# Designing a minibinder against a putative pyridoxamine 5'-phosphate oxidase domain

The target is a pyridoxamine 5'-phosphate oxidase putative domain-containing protein from Betaproteobacteria.

Target sequence: MIAASRPPTPAPLEQPSPPLLTPAHLAMMDGGVSVIASSCGPDLTPSVMRAVGSLVQAQGRHITVYVCRSQAAQLLGDVARSGRLAVVFSQPSSHKTVQLKTRGARLREAREDDAPALQRYLRGMERELTQIGFGPRYARAMLAHRLDDVVAIEFEPELAFDQTPGSKAGQPIAGTP

Starting binder sequence: SILARLTLLLQALAKMIKDPEDAEEARKAFKEAALAYIFIGDLTEEEYKEKVKKAKKVFKKLMKKHKPDDFEDDD

This is the structural model for those sequences.
Amino acid sequence: MIAASRPPTPAPLEQPSPPLLTPAHLAMMDGGVSVIASSCGPDLTPSVMRAVGSLVQAQGRHITVYVCRSQAAQLLGDVARSGRLAVVFSQPSSHKTVQLKTRGARLREAREDDAPALQRYLRGMERELTQIGFGPRYARAMLAHRLDDVVAIEFEPELAFDQTPGSKAGQPIAGTP
Amino acid sequence: SILARLTLLLQALAKMIKDPEDAEEARKAFKEAALAYIFIGDLTEEEYKEKVKKAKKVFKKLMKKHKPDDFEDDD
């Protein structure tokens, strides 16, 4: 009975096509990296929130982003209703950027065994923000949370886009280090 | 991108600033910049530059007013 109430059978995309993400993308996403998640409601009003953590597994085929429930109610409601998620990973020091999209995102409460991933993420962001001139207080303020306020958004990326700005020749010095 | 870096900094300011009106200004600027960044493919070059300019203006104003770590290695 339960299985029969799931009318959309996913298209068979289990073919092992080339990974959506290169080793360079995976290395960037495993380091200190800014993560912003978004979704939308049925009226297409967008929702957005910064994640307080991320975890990349299975060579990028399984990804968890962590958000605070107290800050992300609209985003979490939109994901629960639709499964739709867009996530942008951006390395602060290099501006390397990857956007991932899915329609199959799922929610769960964070557990104690998520804490190592959250702590690893914080340390990576401390290092990245230090490289661009901001002490560890910025990362700690931005990523502060209680574990009981954290929701894990789990997904398998369906689309990936490299959105790193620009040019192989001389990057613009934007006037901000 | 510059916009992505500004989303980080605006949200950090929103958490560090004690004045609730200024913290809310930072939060609103973060949200606008973050939405622009998520949908960057839908922006013209001019719209992108305007989003960056707007976010940078709020950031510079609030950093100057509150100065949380502004001078650590400037000189």
């Amino acid at each position: 009975m339960i299985a029969a109430s799931r009318p959309p059978t996913p298209a068979p995309l289990e073919q092992p096509s080339p990974p959506l993400l290169t080793p360079a993308h995976l290395a960037m996403m495993d380091g200190g990296v800014s993560v912003i998640a978004s979704s939308c409601g049925p009226d297409l009003t967008p929702s957005v929130m910064r994640a307080v953590g991320s975890l990349v597994q299975a060579q990028g085929r399984h990804i968890t982003v962590y958000v605070c429930r107290s800050q992300a109610a609209q985003l979490l409601g939109d994901v629960a209703r639709s499964g739709r998620l867009a996530v942008v990973f951006s390395q602060p020091s290099s501006h390397k950027t990857v956007q991932l999209k899915t329609r199959g995102a799922r929610l769960r409460e964070a557990r104690e065994d998520d804490a190592p991933a959250l702590q690893r993420y914080l340390r990576g962001m401390e290092r990245e923000l230090t490289q661009i001139g901001f002490g560890p207080r910025y990362a700690r303020a931005m990523l502060a949370h209680r574990l009981d306020d954290v929701v894990a958004i789990e997904f398998e990326p369906e689309l990936a886009f490299d959105q790193t700005p620009g040019s192989k020749a001389g990057q613009p010095i934007a006037g901000t280090p | 991108s510059i916009l992505a870096r500004l989303t980080l900094l605006l949200q950090a300011l929103a958490k560090m600033i004690k004045d609730p009106e200024d913290a809310e200004e930072a939060r609103k600027a973060f949200k606008e910049a973050a939405l622009a960044y998520i949908f960057i493919g839908d922006l013209t070059e001019e719209e992108y530059k305007e989003k960056v300019k707007k976010a940078k203006k709020v950031f510079k104003k609030l950093m100057k007013k509150h100065k949380p770590d502004d001078f650590e290695d400037d000189d």

All structures and effects on binding described here are computed predictions that have not been tested by experiment.

## Step 1: I2→A + L8→Q

With I2→A + L8→Q in the binder's first helix, predicted affinity falls sharply. I2 only grazes target H95, but L8 lies among target S34, R50, P92, M125 and M142. The variant cannot be placed on the target with confidence. A polar amide in leucine's largely hydrophobic pocket is the likelier cause, although the mutations are not separated. The starting design remains the template, the best design so far and the basis of the next step.

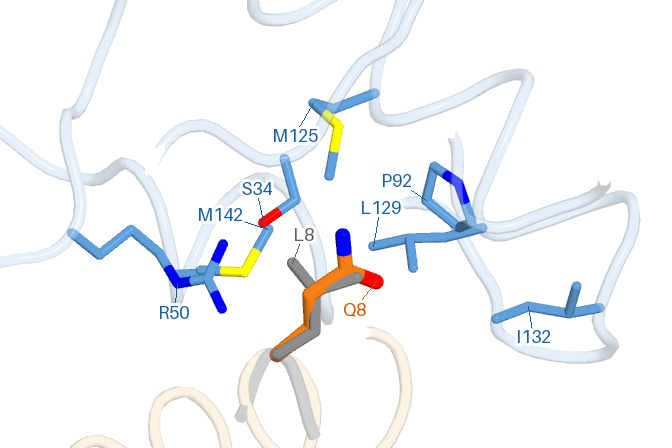
L8→Q is shown with target S34, R50, P92, M125 and M142, with the old side chain gray, the new one orange and target residues blue. In every panel, a dashed line is a polar contact in that particular model; the text follows the consensus of the predictions, so the two can differ.

## Step 2: R5→E + Q11→L

The pair R5→E + Q11→L, also in helix 1, ranks far lower and is discarded. In the template, R5 hydrogen-bonds to the backbone of target P92 and rests against H95 and I132, while binder Q11 hydrogen-bonds to target R50. Glutamate cannot replace arginine as a donor, and leucine's side chain forms no hydrogen bonds. Either loss could explain why no reliable complex emerges.

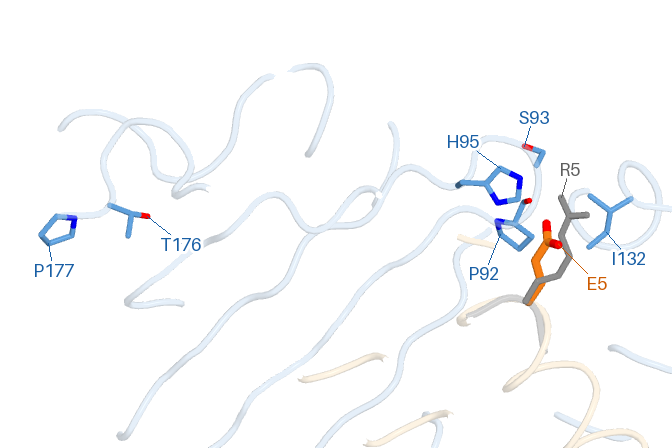
R5→E is shown near target P92, S93, H95 and I132.

## Step 3: S1→D + F59→P

S1→D + F59→P, at the binder's N-terminus and in helix 3, is expected to hurt badly. The template's S1 backbone hydrogen-bonds to target H95, and its F59 ring meets target F134. Proline removes that aromatic contact and tends to disrupt helices, making it the stronger suspect. With no trustworthy binding geometry for the variant, however, a role for D1 cannot be excluded. The template stands.

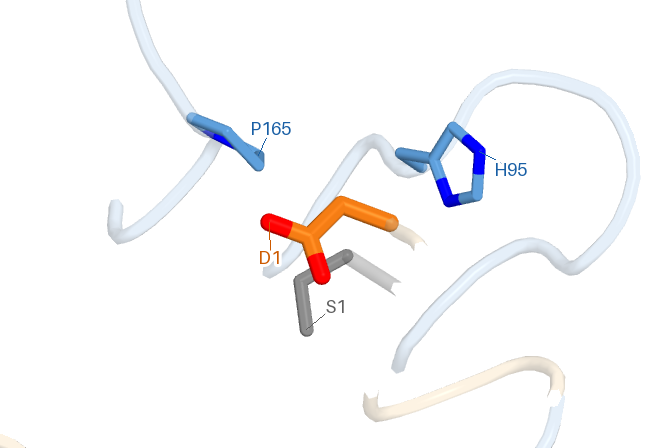
S1→D is shown beside target H95 and P165, with the variant laid onto the earlier design's pose.

## Step 4: Q11→D + D69→V

Under Q11→D + D69→V, in helix 1 and the C-terminal tail, the modelled interface improves. Binder D11 forms a salt bridge with target R50, where glutamine made a neutral hydrogen bond, and also contacts target M142. V69 gives up aspartate's contact with target Y138 and merely brushes R137.

Elsewhere, binder K15 gains contact with target M142, including a hydrogen bond to its backbone. Binder T7 loses its hydrogen bond to R50, and L8 draws away from target S34 and R50. Charge pairing is the most plausible source of the gain, though it is not isolated. This variant becomes the template.

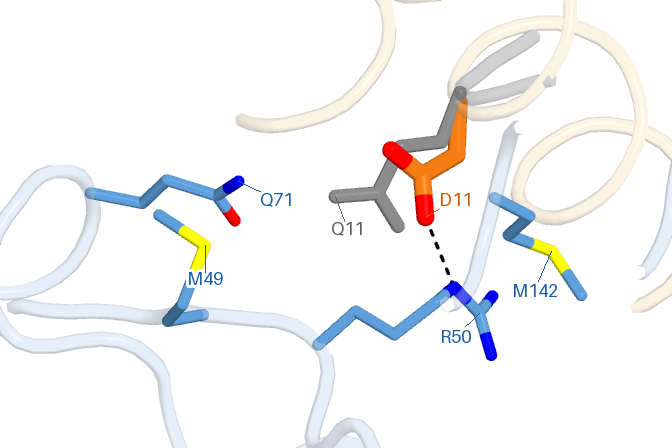
Q11→D is shown with target M49, R50, Q71 and M142.

## Step 5: D11→E + L43→Q

Predicted affinity drops steeply with D11→E + L43→Q, and neither mutation is kept. Binder E11 preserves both the salt bridge to target R50 and the contact with M142. Position 43, in a binder loop, has no lasting contact with the target in either form.

Binder L8 gains contacts with target R50 and M125, while K31 and A34 in helix 2 lose target V48. The longer glutamate may shift how the binder sits, or Q43 may disturb the binder itself. A salt bridge alone does not guarantee a favorable prediction.

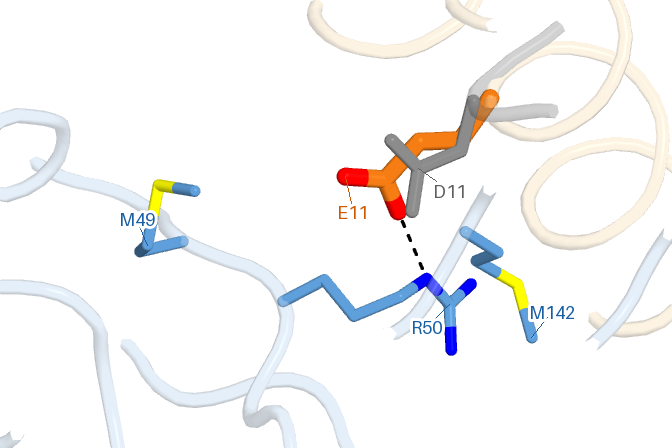
D11→E is shown with target M49, R50 and M142.

## Step 6: K15→F

The helix 1 mutation K15→F is predicted to be harmful. Phenylalanine retains lysine's contacts with target A141 and M142 and adds Q71, while binder L8 gains target M125. However, the ring cannot donate lysine's hydrogen bond to the M142 backbone. This site seems to suit a flexible, polar-tipped side chain better than added hydrophobic bulk, and K15 stays.

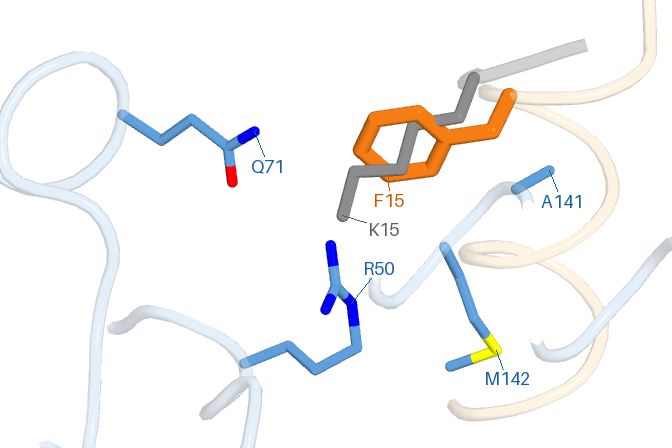
K15→F is shown among target R50, Q71, A141 and M142.

## Step 7: S1→I + R5→T

S1→I + R5→T, at the start of the binder, leaves predicted affinity about the same. I1 loses serine's contacts with target H95 and P165. The short T5 gives up arginine's links to target P92 and I132 and only skims H95. Binder K15 and Y37 also lose interactions with target M142 and S90, respectively.

Binder I2 now leans on H95, which may partly compensate. R5 therefore appears replaceable in this context, so losing its contacts is unlikely to explain step 2 by itself. The template is unchanged.

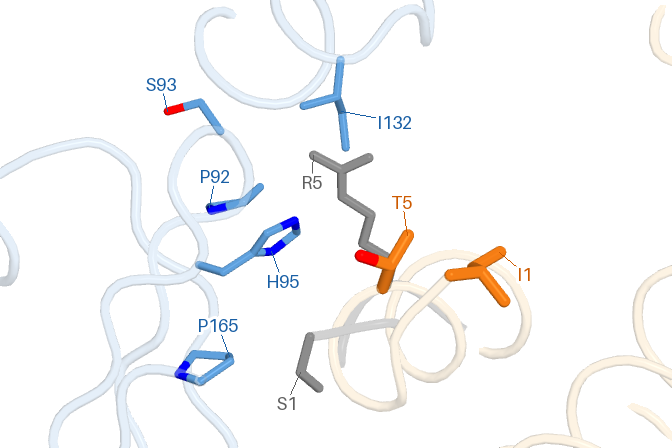
S1→I + R5→T is shown with target P92, S93, H95, I132 and P165.

## Step 8: Y48→F

In helix 3, Y48→F is predicted to be harmless but offers no advantage. Neither ring makes a persistent contact with the target, so removing the hydroxyl presumably costs the interface nothing. The template keeps Y48.

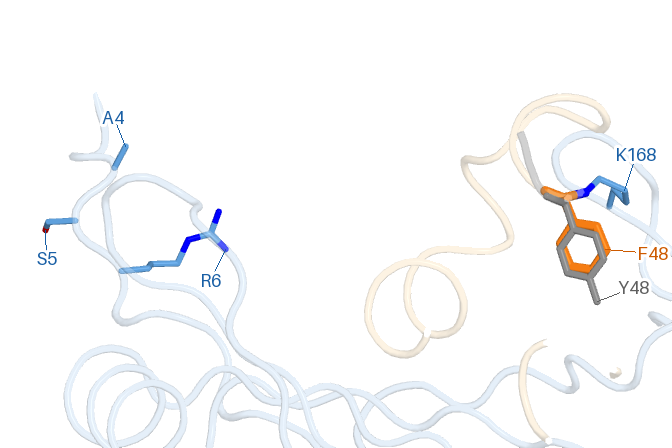
Binder mutation Y48→F is shown with target A4, S5, R6 and K168.

## Step 9: A4→S

The helix 1 variant A4→S ranks level with the template and is not adopted. Binder A4 hardly reaches target S90, whereas serine forms a hydrogen bond to it. The new bond may do little more than repay the cost of taking both hydroxyls away from water.

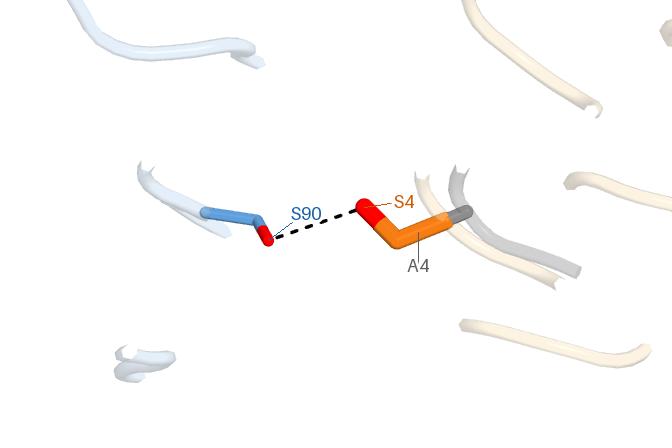
Binder mutation A4→S is shown beside target S90.

## Step 10: L35→S + I38→D

The modelled interface deteriorates severely with L35→S + I38→D in helix 2. In the template, L35 covers target P46 and V48. Binder I38 sits against target I36, S38 and V88, and its backbone hydrogen-bonds to target Q99. Both replacements make only glancing contacts.

Binder Y37 loses target S90 and D11 loses M142, while new contacts form from L8 to target R50 and L129 and from the Y37 backbone to Q99. The largely nonpolar face of the target's sheet probably needs hydrophobic partners, though the blame cannot be divided between the mutations. Both are dropped.

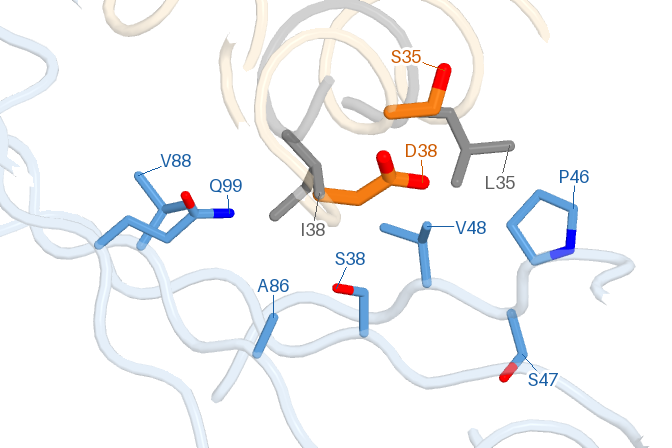
L35→S + I38→D is shown with target S38, P46, V48, A86, V88 and Q99.

## Step 11: A34→V

A34→V, a single mutation in helix 2, ranks far below the template. Binder A34 fits against target I36 and V48, and with valine the complex no longer has a dependable modelled arrangement. The likely reason is crowding where the helix lies close to the sheet, perhaps compounded by valine's weaker preference for helices. Alanine is retained.

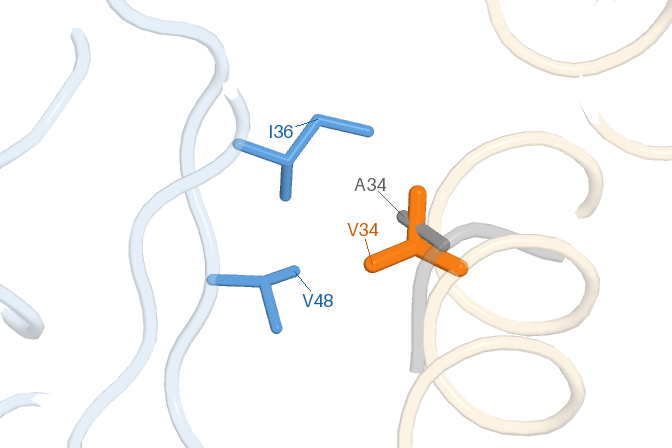
A34→V is shown against target I36 and V48.

## Step 12: P68→I

Predicted affinity falls with P68→I in the binder's tail. Proline makes no stable target contact, and isoleucine only brushes target R137 and Y138. These contacts do not explain the decline, although proline's rigidity may help organize the tail. P68 stays.

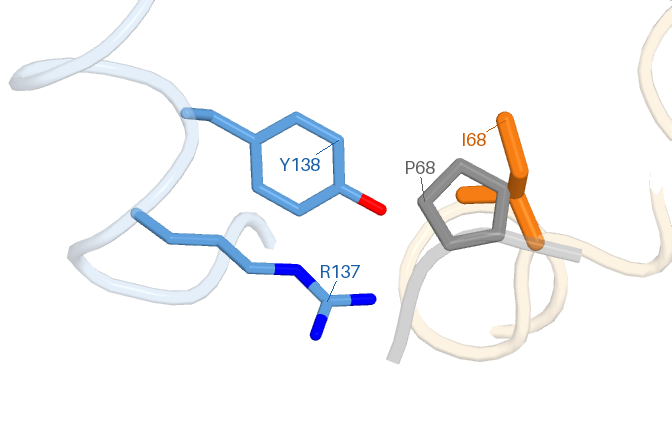
P68→I is shown near target R137 and Y138.

## Step 13: M63→F

M63→F, in helix 3, is expected to hurt. Binder M63 lightly touches target Y138, whereas phenylalanine finds no steady partner on the target. Binder L8 gains target L129, so the contacts give no clear explanation. The rigid ring may simply fit less well than flexible methionine, which is kept.

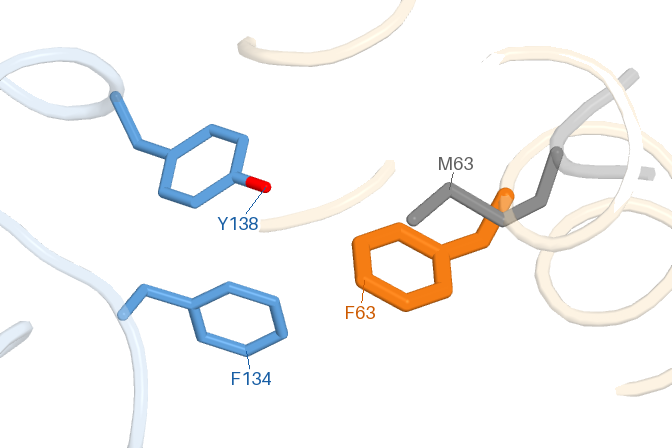
M63→F is shown near target F134 and Y138.

## Step 14: L35→F

With L35→F in helix 2, the design ranks lower. The ring keeps leucine's contacts with target P46 and V48 and adds S47, while binder M16 gains target R137. More contact is not necessarily a better fit. Taken with step 10, this suggests that the patch suits a medium-sized aliphatic side chain, and L35 remains.

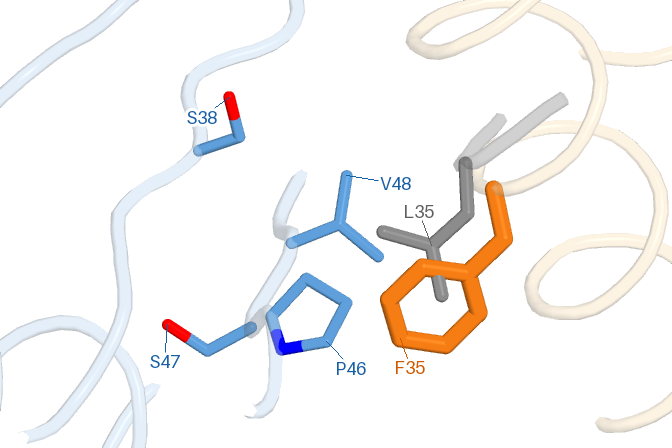
L35→F is shown with target S38, P46, S47 and V48.

## Step 15: D11→Q + T44→S

D11→Q + T44→S is predicted to be very harmful. Binder Q11 exchanges the salt bridge to target R50 for a neutral hydrogen bond and loses M142, although binder T7 regains its hydrogen bond to R50. Loop position 44 stays clear of the target with either residue.

Since T44→S is conservative and outside the interface, the result strengthens the inference that D11 drives the gain in step 4, without proving it. The template is retained.

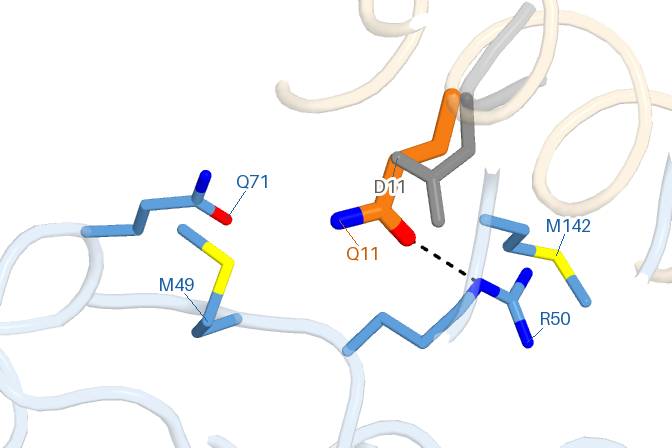
D11→Q is shown with target M49, R50, Q71 and M142.

## Step 16: T7→S + V69→D

Predicted affinity rises with T7→S + V69→D, in helix 1 and the tail. Binder S7, like threonine, only grazes target I36 and R50. The restored D69 rests against target Y138 and hydrogen-bonds to it. Binder L8 gains contacts with target R50, M125 and L129, while A34 loses target V48 and Y37 loses its hydrogen bond to S90.

Removing threonine's methyl group may let helix 1 settle more closely, and D69 may secure the tail, but their contributions cannot be separated. Both mutations enter the template.

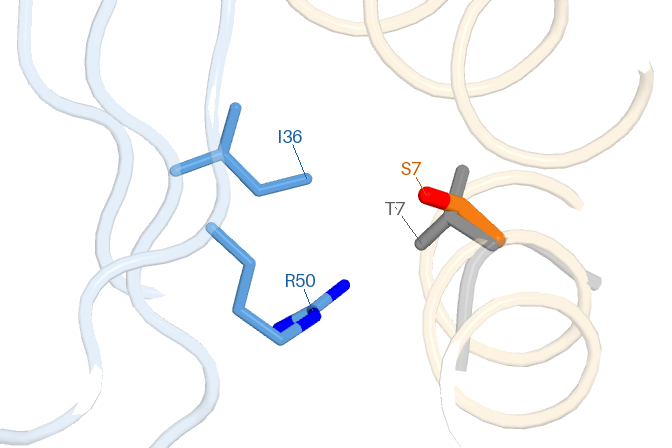
T7→S is shown near target I36 and R50.

## Step 17: Y37→E

Y37→E, in helix 2, is expected to help and is adopted. Binder Y37 contacts target V88 and T97 and hydrogen-bonds to T97, whereas glutamate only skims target I36, V88, Q99 and Q163. Meanwhile, the binder's S1 backbone gains hydrogen bonds to target S90, T97 and the H95 backbone, and D69 loses its hydrogen bond to target Y138.

Glutamate does little directly. The benefit plausibly comes from removing the bulky ring, which lets the binder's N-terminus engage this part of the target.

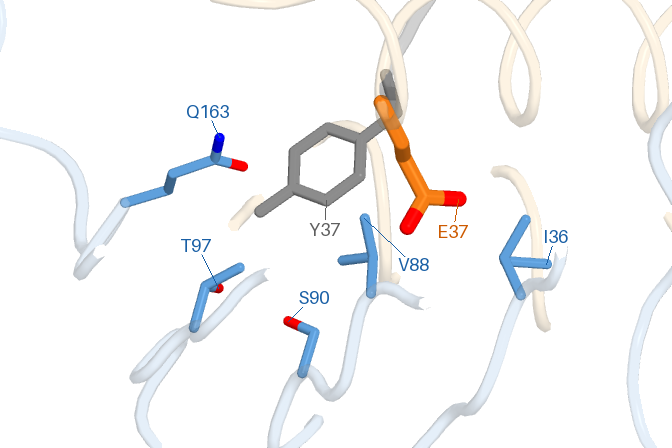
Y37→E is shown with target I36, V88, S90, T97 and Q163.

## What this target wants from a binder

The best design is the product of step 17. It differs from the start by T7→S + Q11→D + Y37→E and ranks far higher, with a confidently predicted interface.

Final binder sequence: SILARLSLLLDALAKMIKDPEDAEEARKAFKEAALAEIFIGDLTEEEYKEKVKKAKKVFKKLMKKHKPDDFEDDD

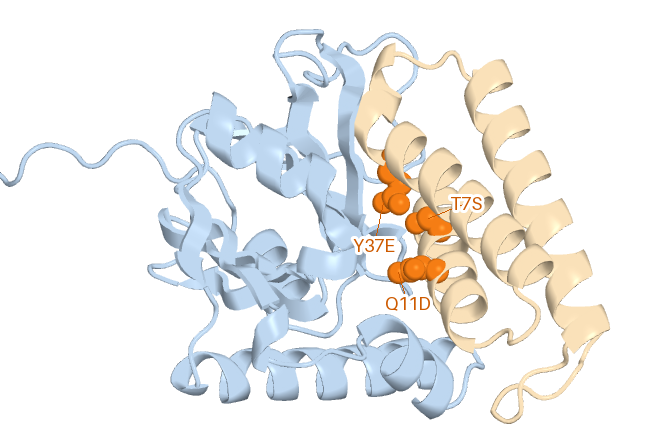
The whole final complex is shown with the target pale blue, the binder pale orange and the side chains that differ from the start as orange spheres.

On helix 1, the predictions favor a hydrophobic L8 in the pocket lined by target P92, M125, L129 and M142. They also favor a short acidic D11 facing target R50, with a small S7 that hydrogen-bonds to R50 in the final model. The evidence for all three comes from paired mutations. At position 15, beside target A141, lysine is preferred to phenylalanine.

On helix 2, they favor a small A34 against target I36, with aliphatic L35 and I38 covering target P46, V48 and V88. Glutamate is preferred to tyrosine at position 37, apparently leaving room for the binder's N-terminal backbone to bond with target S90, H95 and T97. Binder L9 and F59 meet target F134, and A12, M16 and M63 meet Y138, completing the nonpolar contact surface.

The predictions argue against extra bulk at binder positions 15, 34, 35 and 63, and against replacing P68 with isoleucine. Less directly, they discourage polar residues at 8, 35 and 38, a longer or neutral residue at 11, and proline within helix 3. Overall, they favor close fit and well-placed charge over simply adding contacts.